Researcher: How does this 78-residue minibinder sit on its target, a ribbon-helix-helix domain-containing protein from Pseudomonadota?

Target: MRLEPELWDALLEICEREGQDMSALVRRVEAEGHVGGRTSAVRVFVLDYFRIAATEDGHAAVGHGAPPRLRAAIQTRSAA

Starting design: MSEEEVIRELKEELERILREIREIKEKVKDEKKREIVEDLERFARIAAHIVRDDLPLAIKYIKDIYEVFRRIKKLVSR

Backbone model:
């Protein structure tokens, strides 16, 4: 799988914050699937992770083990 | 507008947002608020890096970046 170096750095940071093995995280993200393939699935995951983490509620909630589901669980009102 | 022009304009806009985020990060003293600003910086930086490689995805997330940025500016202005 080919990713931009910056995305690899982001995945490493996520692994560190989540206490997860890189291979296990990538395998889980790939199992979720995405229309654009494995690389696109990882890009969406990384973008969604930091989008959610960059909110007060999301920052407190990001952590252990369910990043794609955090998106649904942390859902807030649409922006005006 | 051509695809190359869209890529260029989007990268310039994200770089402008990144400069503002970094300025805010330097001013914020509350550790929890600074951590949130750092996550926004990562969000915007990653979006900027994918603009050329996946333009539709970058376009999809730019609106979210603006929304989160507006909320963070409000959070740190207290």
């Amino acid at each position: 799988m080919r990713l931009e170096p910056e995305l690899w750095d982001a995945l490493l940071e996520i692994c560190e914050r989540e206490g997860q093995d890189m291979s296990a995280l990538v395998r889980r993200v790939e199992a979720e699937g995405h229309v654009g393939g494995r690389t696109s699935a990882v890009r969406v995951f990384v973008l969604d992770y930091f989008r959610i983490a960059a909110t007060e509620d999301g920052h407190a909630a990001v952590g252990h083990g369910a990043p794609p589901r955090l998106r649904a669980a942390i859902q807030t009102r649409s922006a005006a | 507008m051509s695809e190359e022009e869209v890529i260029r304009e989007l990268k310039e806009e994200l770089e402008r947002i990144l400069r503002e985020i970094r300025e805010i990060k330097e001013k914020v003293k509350d550790e929890k608020k600074r951590e949130i600003v750092e996550d926004l910086e990562r969000f915007a930086r990653i979006a900027a890096h994918i603009v050329r490689d996946d333009l539709p995805l970058a376009i999809k997330y730019i609106k979210d970046i603006y929304e989160v940025f507006r909320r963070i500016k409000k959070l740190v202005s207290r």

Modeller: Its second and third helices lie across a mostly helical surface. Binder Phe43 and Ile46 cover target Leu47 and Phe50, while binder Leu57 and Tyr61 also reach Leu47. Around them, binder Asp39, Arg42 and Asp54 form salt bridges with target Arg17, Glu13 and Arg43, respectively. All structures here are computed, and their effects on binding are predicted rather than measured.

Researcher: What happens in the first trial, with D53R and I72M?

Modeller: Predicted affinity falls sharply. Binder Asp53 starts near the similarly charged target Glu4, and binder Ile72 touches target Ala54. Arginine might seem a better neighbour for glutamate, but the variant has no reliable placement, so contacts cannot explain the loss.

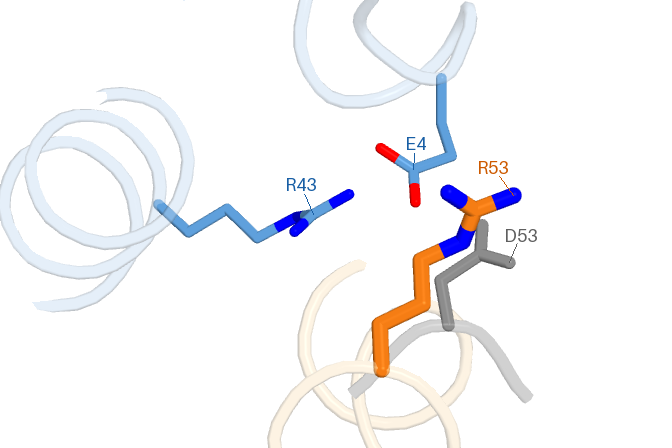
D53R near target Glu4 and Arg43, with the old side chain gray, the new one orange and target residues blue. Each close-up shows one of several predicted models, with close polar atoms joined by dashes; the text follows the consensus of the predictions, so the two can differ.

Researcher: What about R45K?

Modeller: It is predicted to be tolerated, with essentially no change. Neither side chain makes a lasting contact with the target, and the positive charge is preserved. The starting design remains the best design so far.

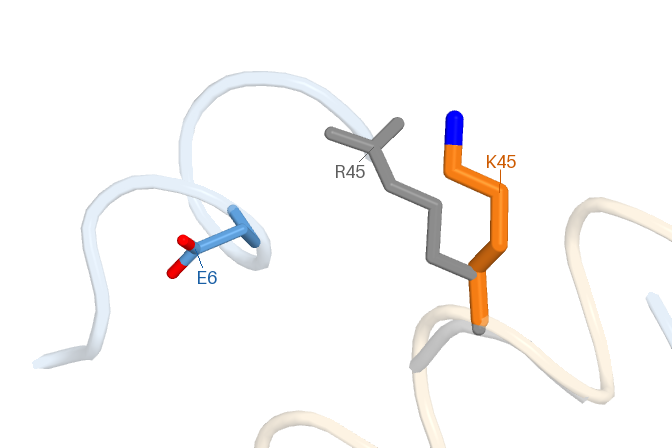
R45K with target Glu6.

Researcher: And F43N?

Modeller: That comes out far behind in the prediction. Binder Phe43 nestles among target Leu47, Phe50 and Arg51, whereas the asparagine variant finds no dependable position. A small polar amide probably cannot replace the ring's broad nonpolar surface.

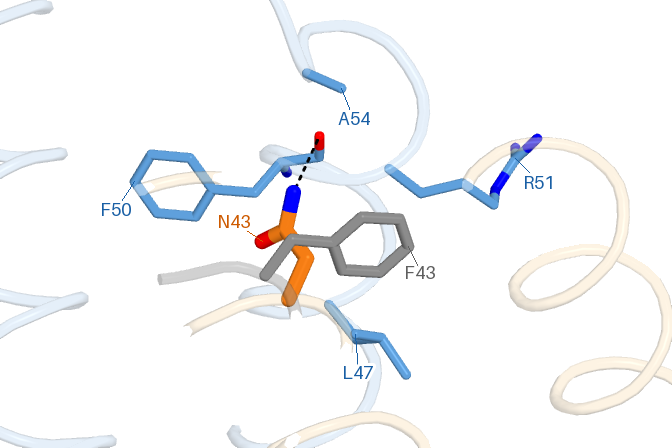
F43N among target Leu47, Phe50, Arg51 and Ala54.

Researcher: How do D39W, I50H and Y61W fare together?

Modeller: The modelled interface deteriorates severely. The replacements remove binder Asp39, which pairs with target Arg17, and binder Tyr61, which hydrogen-bonds to target Asp48. Binder Ile50 only grazes the target beforehand. The larger rings may crowd the interface, but without a trustworthy arrangement none can be singled out.

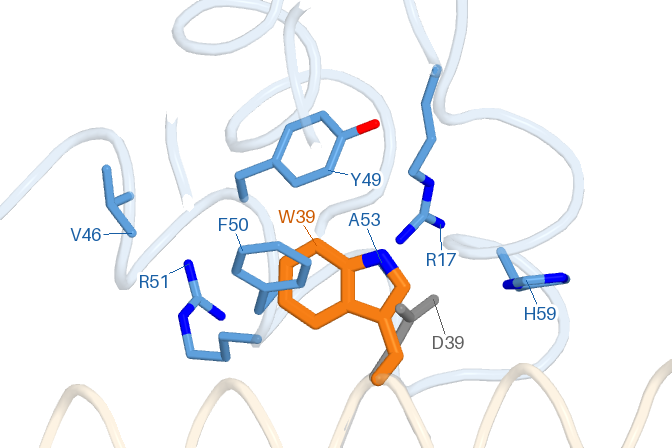
D39W, overlaid on the earlier pose, near target Arg17, Phe50 and His59.

Researcher: What do D39G and L40M do?

Modeller: Predicted affinity is lower. Glycine gives up binder Asp39's salt bridge to target Arg17, its hydrogen bond to His59 and its contact with Phe50 and Ala53. Binder Met40 meets target Ala54 more fully than leucine does, but binder Glu35 and Ile36 lose touch with target His59. The losses plausibly outweigh the gains.

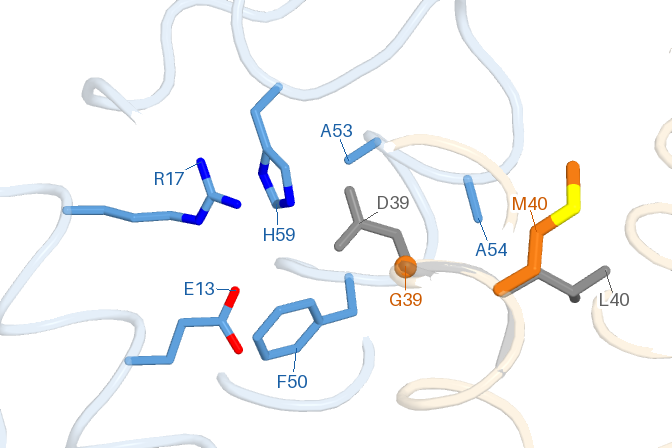
D39G and L40M with target Arg17, Phe50, Ala54 and His59.

Researcher: Suppose the replacements are I46Y, Y61M and V68W.

Modeller: They are predicted to be very damaging. Originally, binder Ile46 fits against target Leu7, Val46, Leu47 and Phe50, binder Tyr61 bonds to target Asp48, and binder Val68 touches target Ala54. The variant cannot be placed with confidence. Excess bulk is one possible cause, and removing the Tyr61 hydroxyl is another.

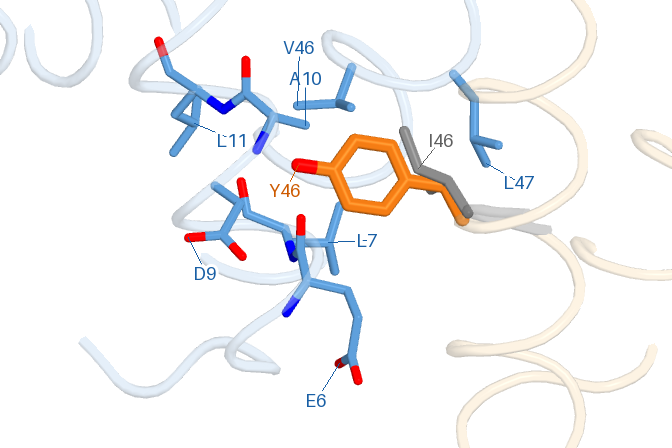
I46Y, superimposed on the earlier pose, among target Leu7, Ala10, Val46 and Leu47.

Researcher: And D39K, R45L and V68N?

Modeller: This trial comes out behind in the prediction. Binder Lys39 still rests on target Phe50, Ala53 and Ala54, but faces Arg17 with a like charge, a likely cost. Binder Asn68 trades contact with target Ala54 for a hydrogen bond to the target's Arg51 backbone, while binder Leu45 makes no consistent contact.

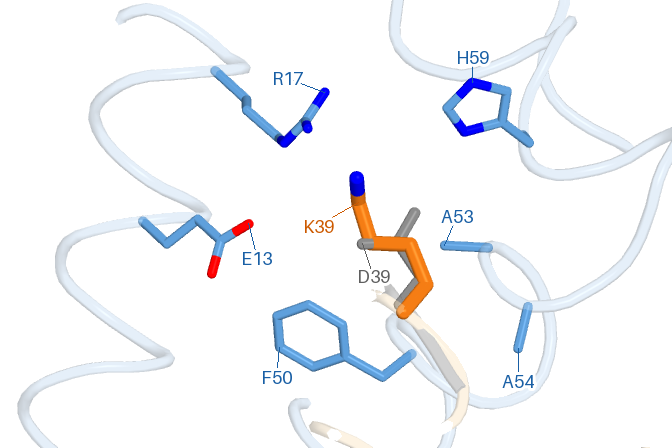
D39K near target Glu13, Arg17 and Phe50.

Researcher: What comes of I46V with D53N?

Modeller: Predicted affinity increases, making this the best design so far. Binder Asn53 hydrogen-bonds to target Glu4, where aspartate puts two negative charges together. Binder Val46 loses target Phe50 but keeps Leu7, Val46 and Leu47, and binder Ile50 settles against target Leu7 and Arg43. Relief of repulsion is a plausible explanation, though neither replacement is isolated. Both carry forward.

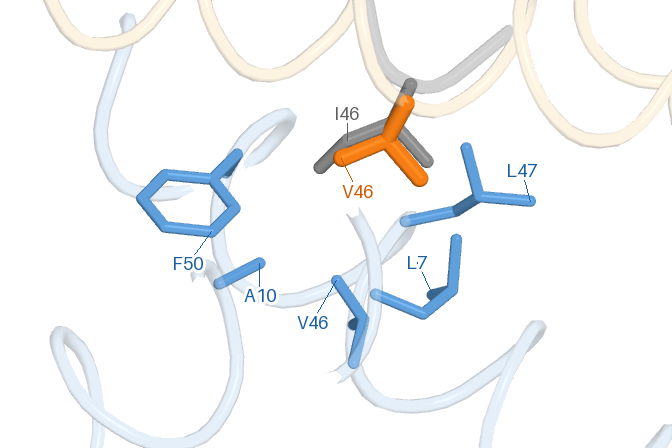
I46V among target Leu7, Val46, Leu47 and Phe50.

Researcher: On that design, what does F43I do?

Modeller: Predicted affinity is much lower. Binder Ile43 touches target Phe50 and Arg51 but misses Leu47, and binder Asp39 slips off target Phe50 and Ala53. Being hydrophobic seems insufficient here without the ring's reach and shape.

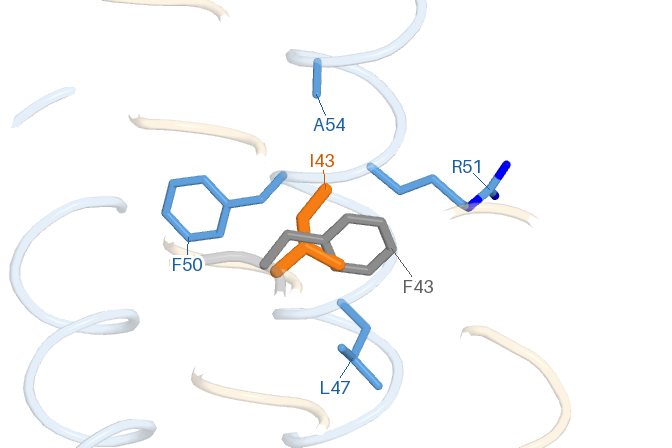
F43I beside target Leu47, Phe50 and Arg51.

Researcher: And F43Q?

Modeller: The modelled interface deteriorates greatly, leaving no convincing bound arrangement. Glutamine is longer than asparagine, but its polar tip probably suits target Leu47 and Phe50 poorly too.

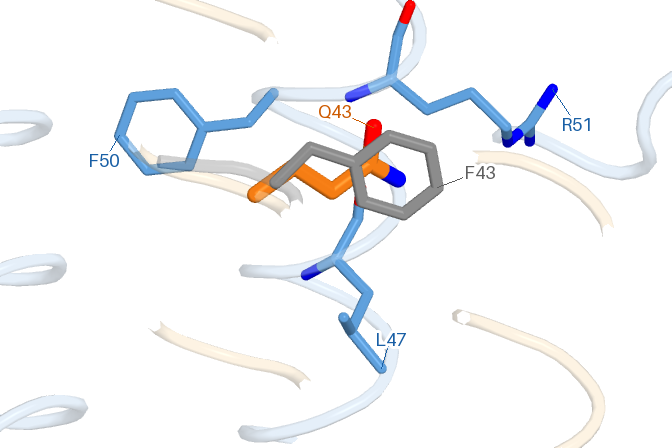
F43Q, laid over the earlier pose, with target Leu47, Phe50 and Arg51.

Researcher: How about I50M and L75I?

Modeller: Predicted affinity decreases. Binder Met50 keeps isoleucine's partners, target Leu7 and Arg43, and binder Ile75 makes fuller contact with target Glu56. Binder Asp54 loses some close contact with target Arg43, but these shifts do not clearly explain the result.

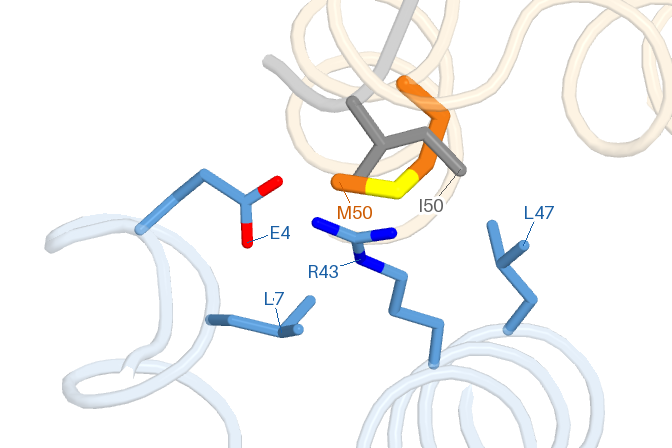
I50M near target Glu4, Leu7, Arg43 and Leu47.

Researcher: What is the effect of L57P?

Modeller: It is predicted to be highly damaging. Binder Leu57 lies against target Arg43, Val44 and Leu47, and with proline no reliable complex emerges. Proline restricts the backbone and lacks an amide hydrogen, so it may distort the third helix.

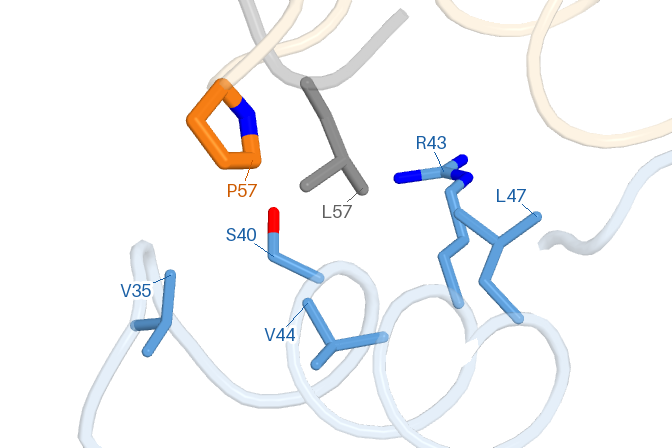
L57P with target Arg43, Val44 and Leu47.

Researcher: And L57V?

Modeller: Valine comes out ahead in the prediction and joins the best design so far. Of leucine's partners it keeps only target Val44, which binder Tyr61 now reaches too. A compact side chain may let the helix seat better, even while touching less itself.

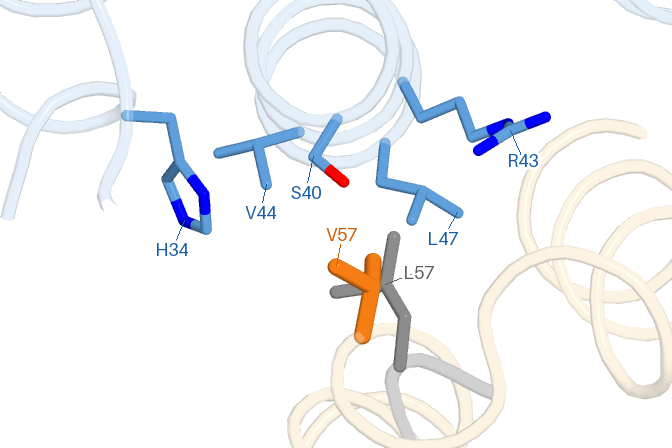
L57V with target Ser40, Arg43, Val44 and Leu47.

Researcher: What happens with F43M and D54Y?

Modeller: Predicted affinity drops steeply, and the binder's placement becomes uncertain. The pair removes both the binder's Phe43 ring and its Asp54 carboxylate, which hydrogen-bonds to target Ser40 and pairs with target Arg43. Either loss could be responsible.

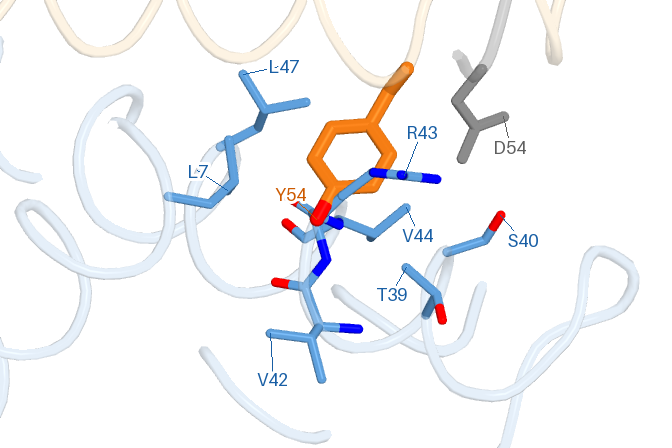
D54Y, overlaid on the earlier pose, near target Ser40, Arg43 and Val44.

Researcher: How does Y61R fare?

Modeller: It finishes far behind in the prediction. Binder Tyr61 covers target Val44 and Leu47 while hydrogen-bonding to Asp48. Arginine forms a salt bridge with that aspartate, but loses target Val44 and approaches the positive target Arg51. Repulsion and poorer packing probably outweigh the new charge pair.

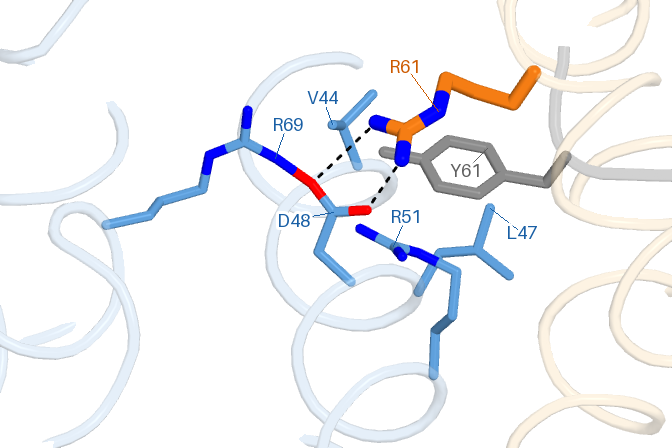
Y61R among target Val44, Leu47, Asp48 and Arg51.

Researcher: What about R42Q with K60A?

Modeller: The modelled interface deteriorates sharply. Binder Arg42 forms salt bridges with target Glu6 and Glu13 in the best design so far. Glutamine touches target Ala10 and Phe50, but offers only a hydrogen bond to Glu13 in place of those bridges. Binder position 60 has no persistent contact either way, so losing arginine's charge is the likelier cause.

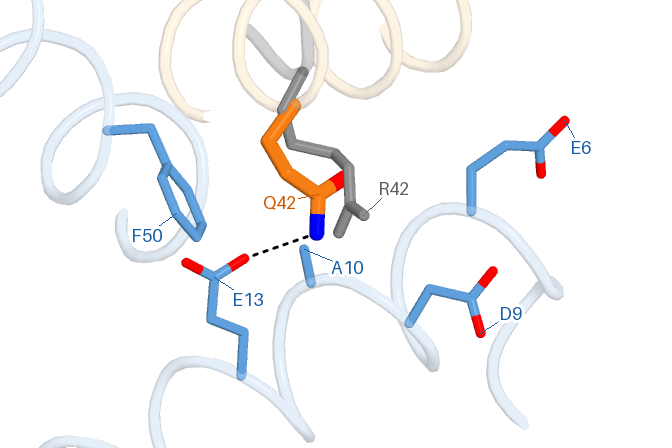
R42Q near target Glu6, Ala10, Glu13 and Phe50.

Researcher: And K60I with Y61M?

Modeller: Predicted affinity is far lower. Binder Met61 still meets target Val44, Leu47 and Asp48, but without tyrosine's hydrogen bond. Binder Ile60 just brushes target Val35, where lysine has no regular partner. The missing ring and hydroxyl may matter most, though the pair leaves that open.

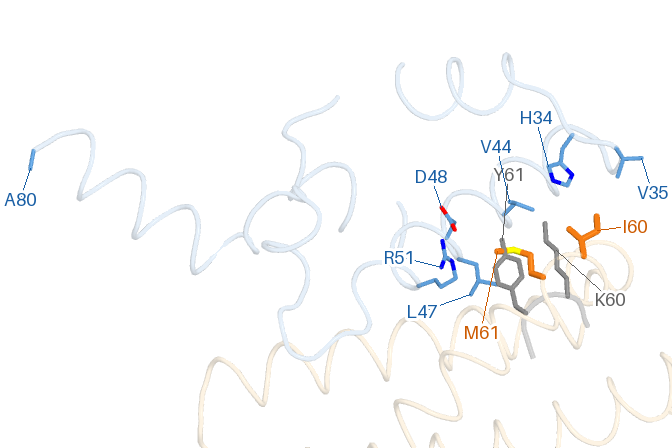
Y61M and K60I with target Val35, Val44, Leu47 and Asp48.

Researcher: What do E35M, H49A and I72F give?

Modeller: Together they are predicted to be advantageous, and all enter the best design so far. Binder Met35 gives up glutamate's hydrogen bond to target His59 and skims Val62. Binder Ala49 keeps contact with target Glu6, while binder Phe72 loses target Ala54. Elsewhere, binder Arg42 gains target Ala10 and binder Ile50 gains target Glu4. These contacts offer no clear explanation for the gain.

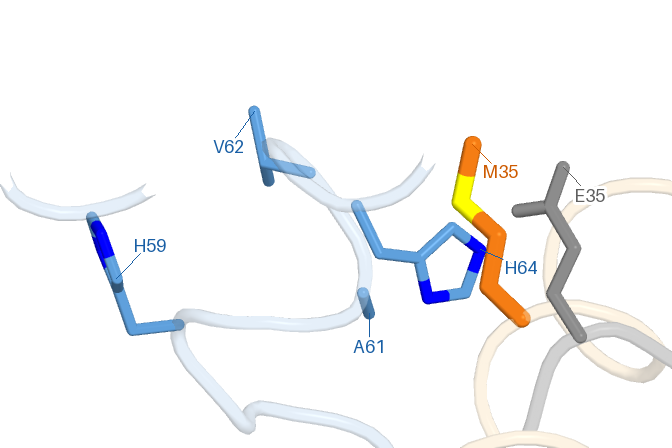
E35M near target His59 and Val62.

Researcher: How about D39H, F43Y and Y61H?

Modeller: That combination comes out behind in the prediction. Binder Tyr43 retains phenylalanine's partners, but binder His39 swaps the salt bridge with target Arg17 for a hydrogen bond. Binder His61 keeps target Leu47 and loses Val44 and Asp48. The histidines look the likelier cost, although tyrosine's own effect is unresolved.

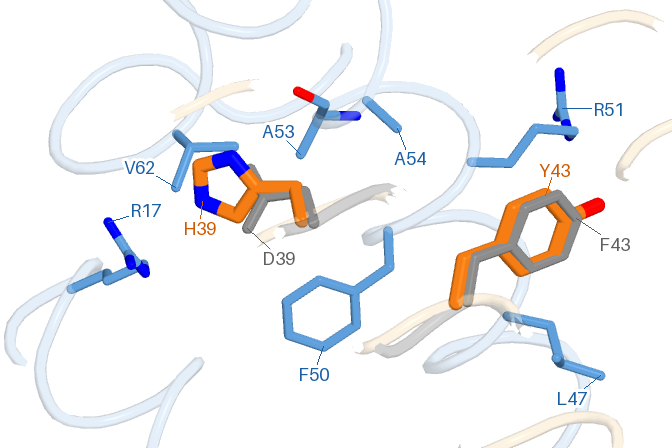
D39H and F43Y with target Arg17, Leu47, Phe50 and Arg51.

Researcher: Which design is best overall?

Modeller: The one carrying E35M, I46V, H49A, D53N, L57V and I72F. Its predicted affinity is much higher than the starting design's, and its interface is modelled with confidence.

Final design: MSEEEVIRELKEELERILREIREIKEKVKDEKKRMIVEDLERFARVAAAIVRNDLPVAIKYIKDIYEVFRRFKKLVSR

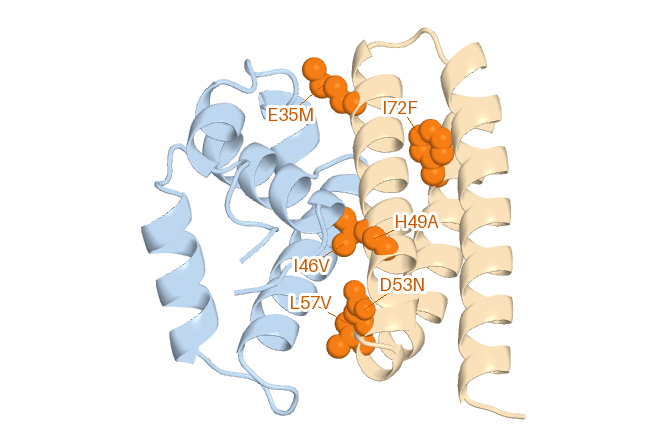
The final complex, with the target pale blue, the binder pale orange and side chains that differ from the start as orange spheres.

Researcher: What does this target want from a binder?

Modeller: The predictions favor an aromatic core: binder Phe43 against target Leu47, Phe50 and Arg51, and binder Tyr61 across target Val44 and Leu47 with a hydrogen bond to Asp48. Beside these they favor compact nonpolar side chains, most clearly binder Val57, with Val46 and Ile50 supported only by combined replacements.

Around that core they favor matched polar partners: binder Asp39 with target Arg17, binder Asp54 with target Ser40 and Arg43, binder Arg42 near target Glu6 and Glu13, and neutral binder Asn53 beside target Glu4. These preferences also come from trials with several replacements, so each is less certain.

The predictions argue against removing the ring at binder position 43, putting proline at 57, or placing positive charges at 39 and 61 next to target arginines. Adding several bulky side chains at the core also fares poorly.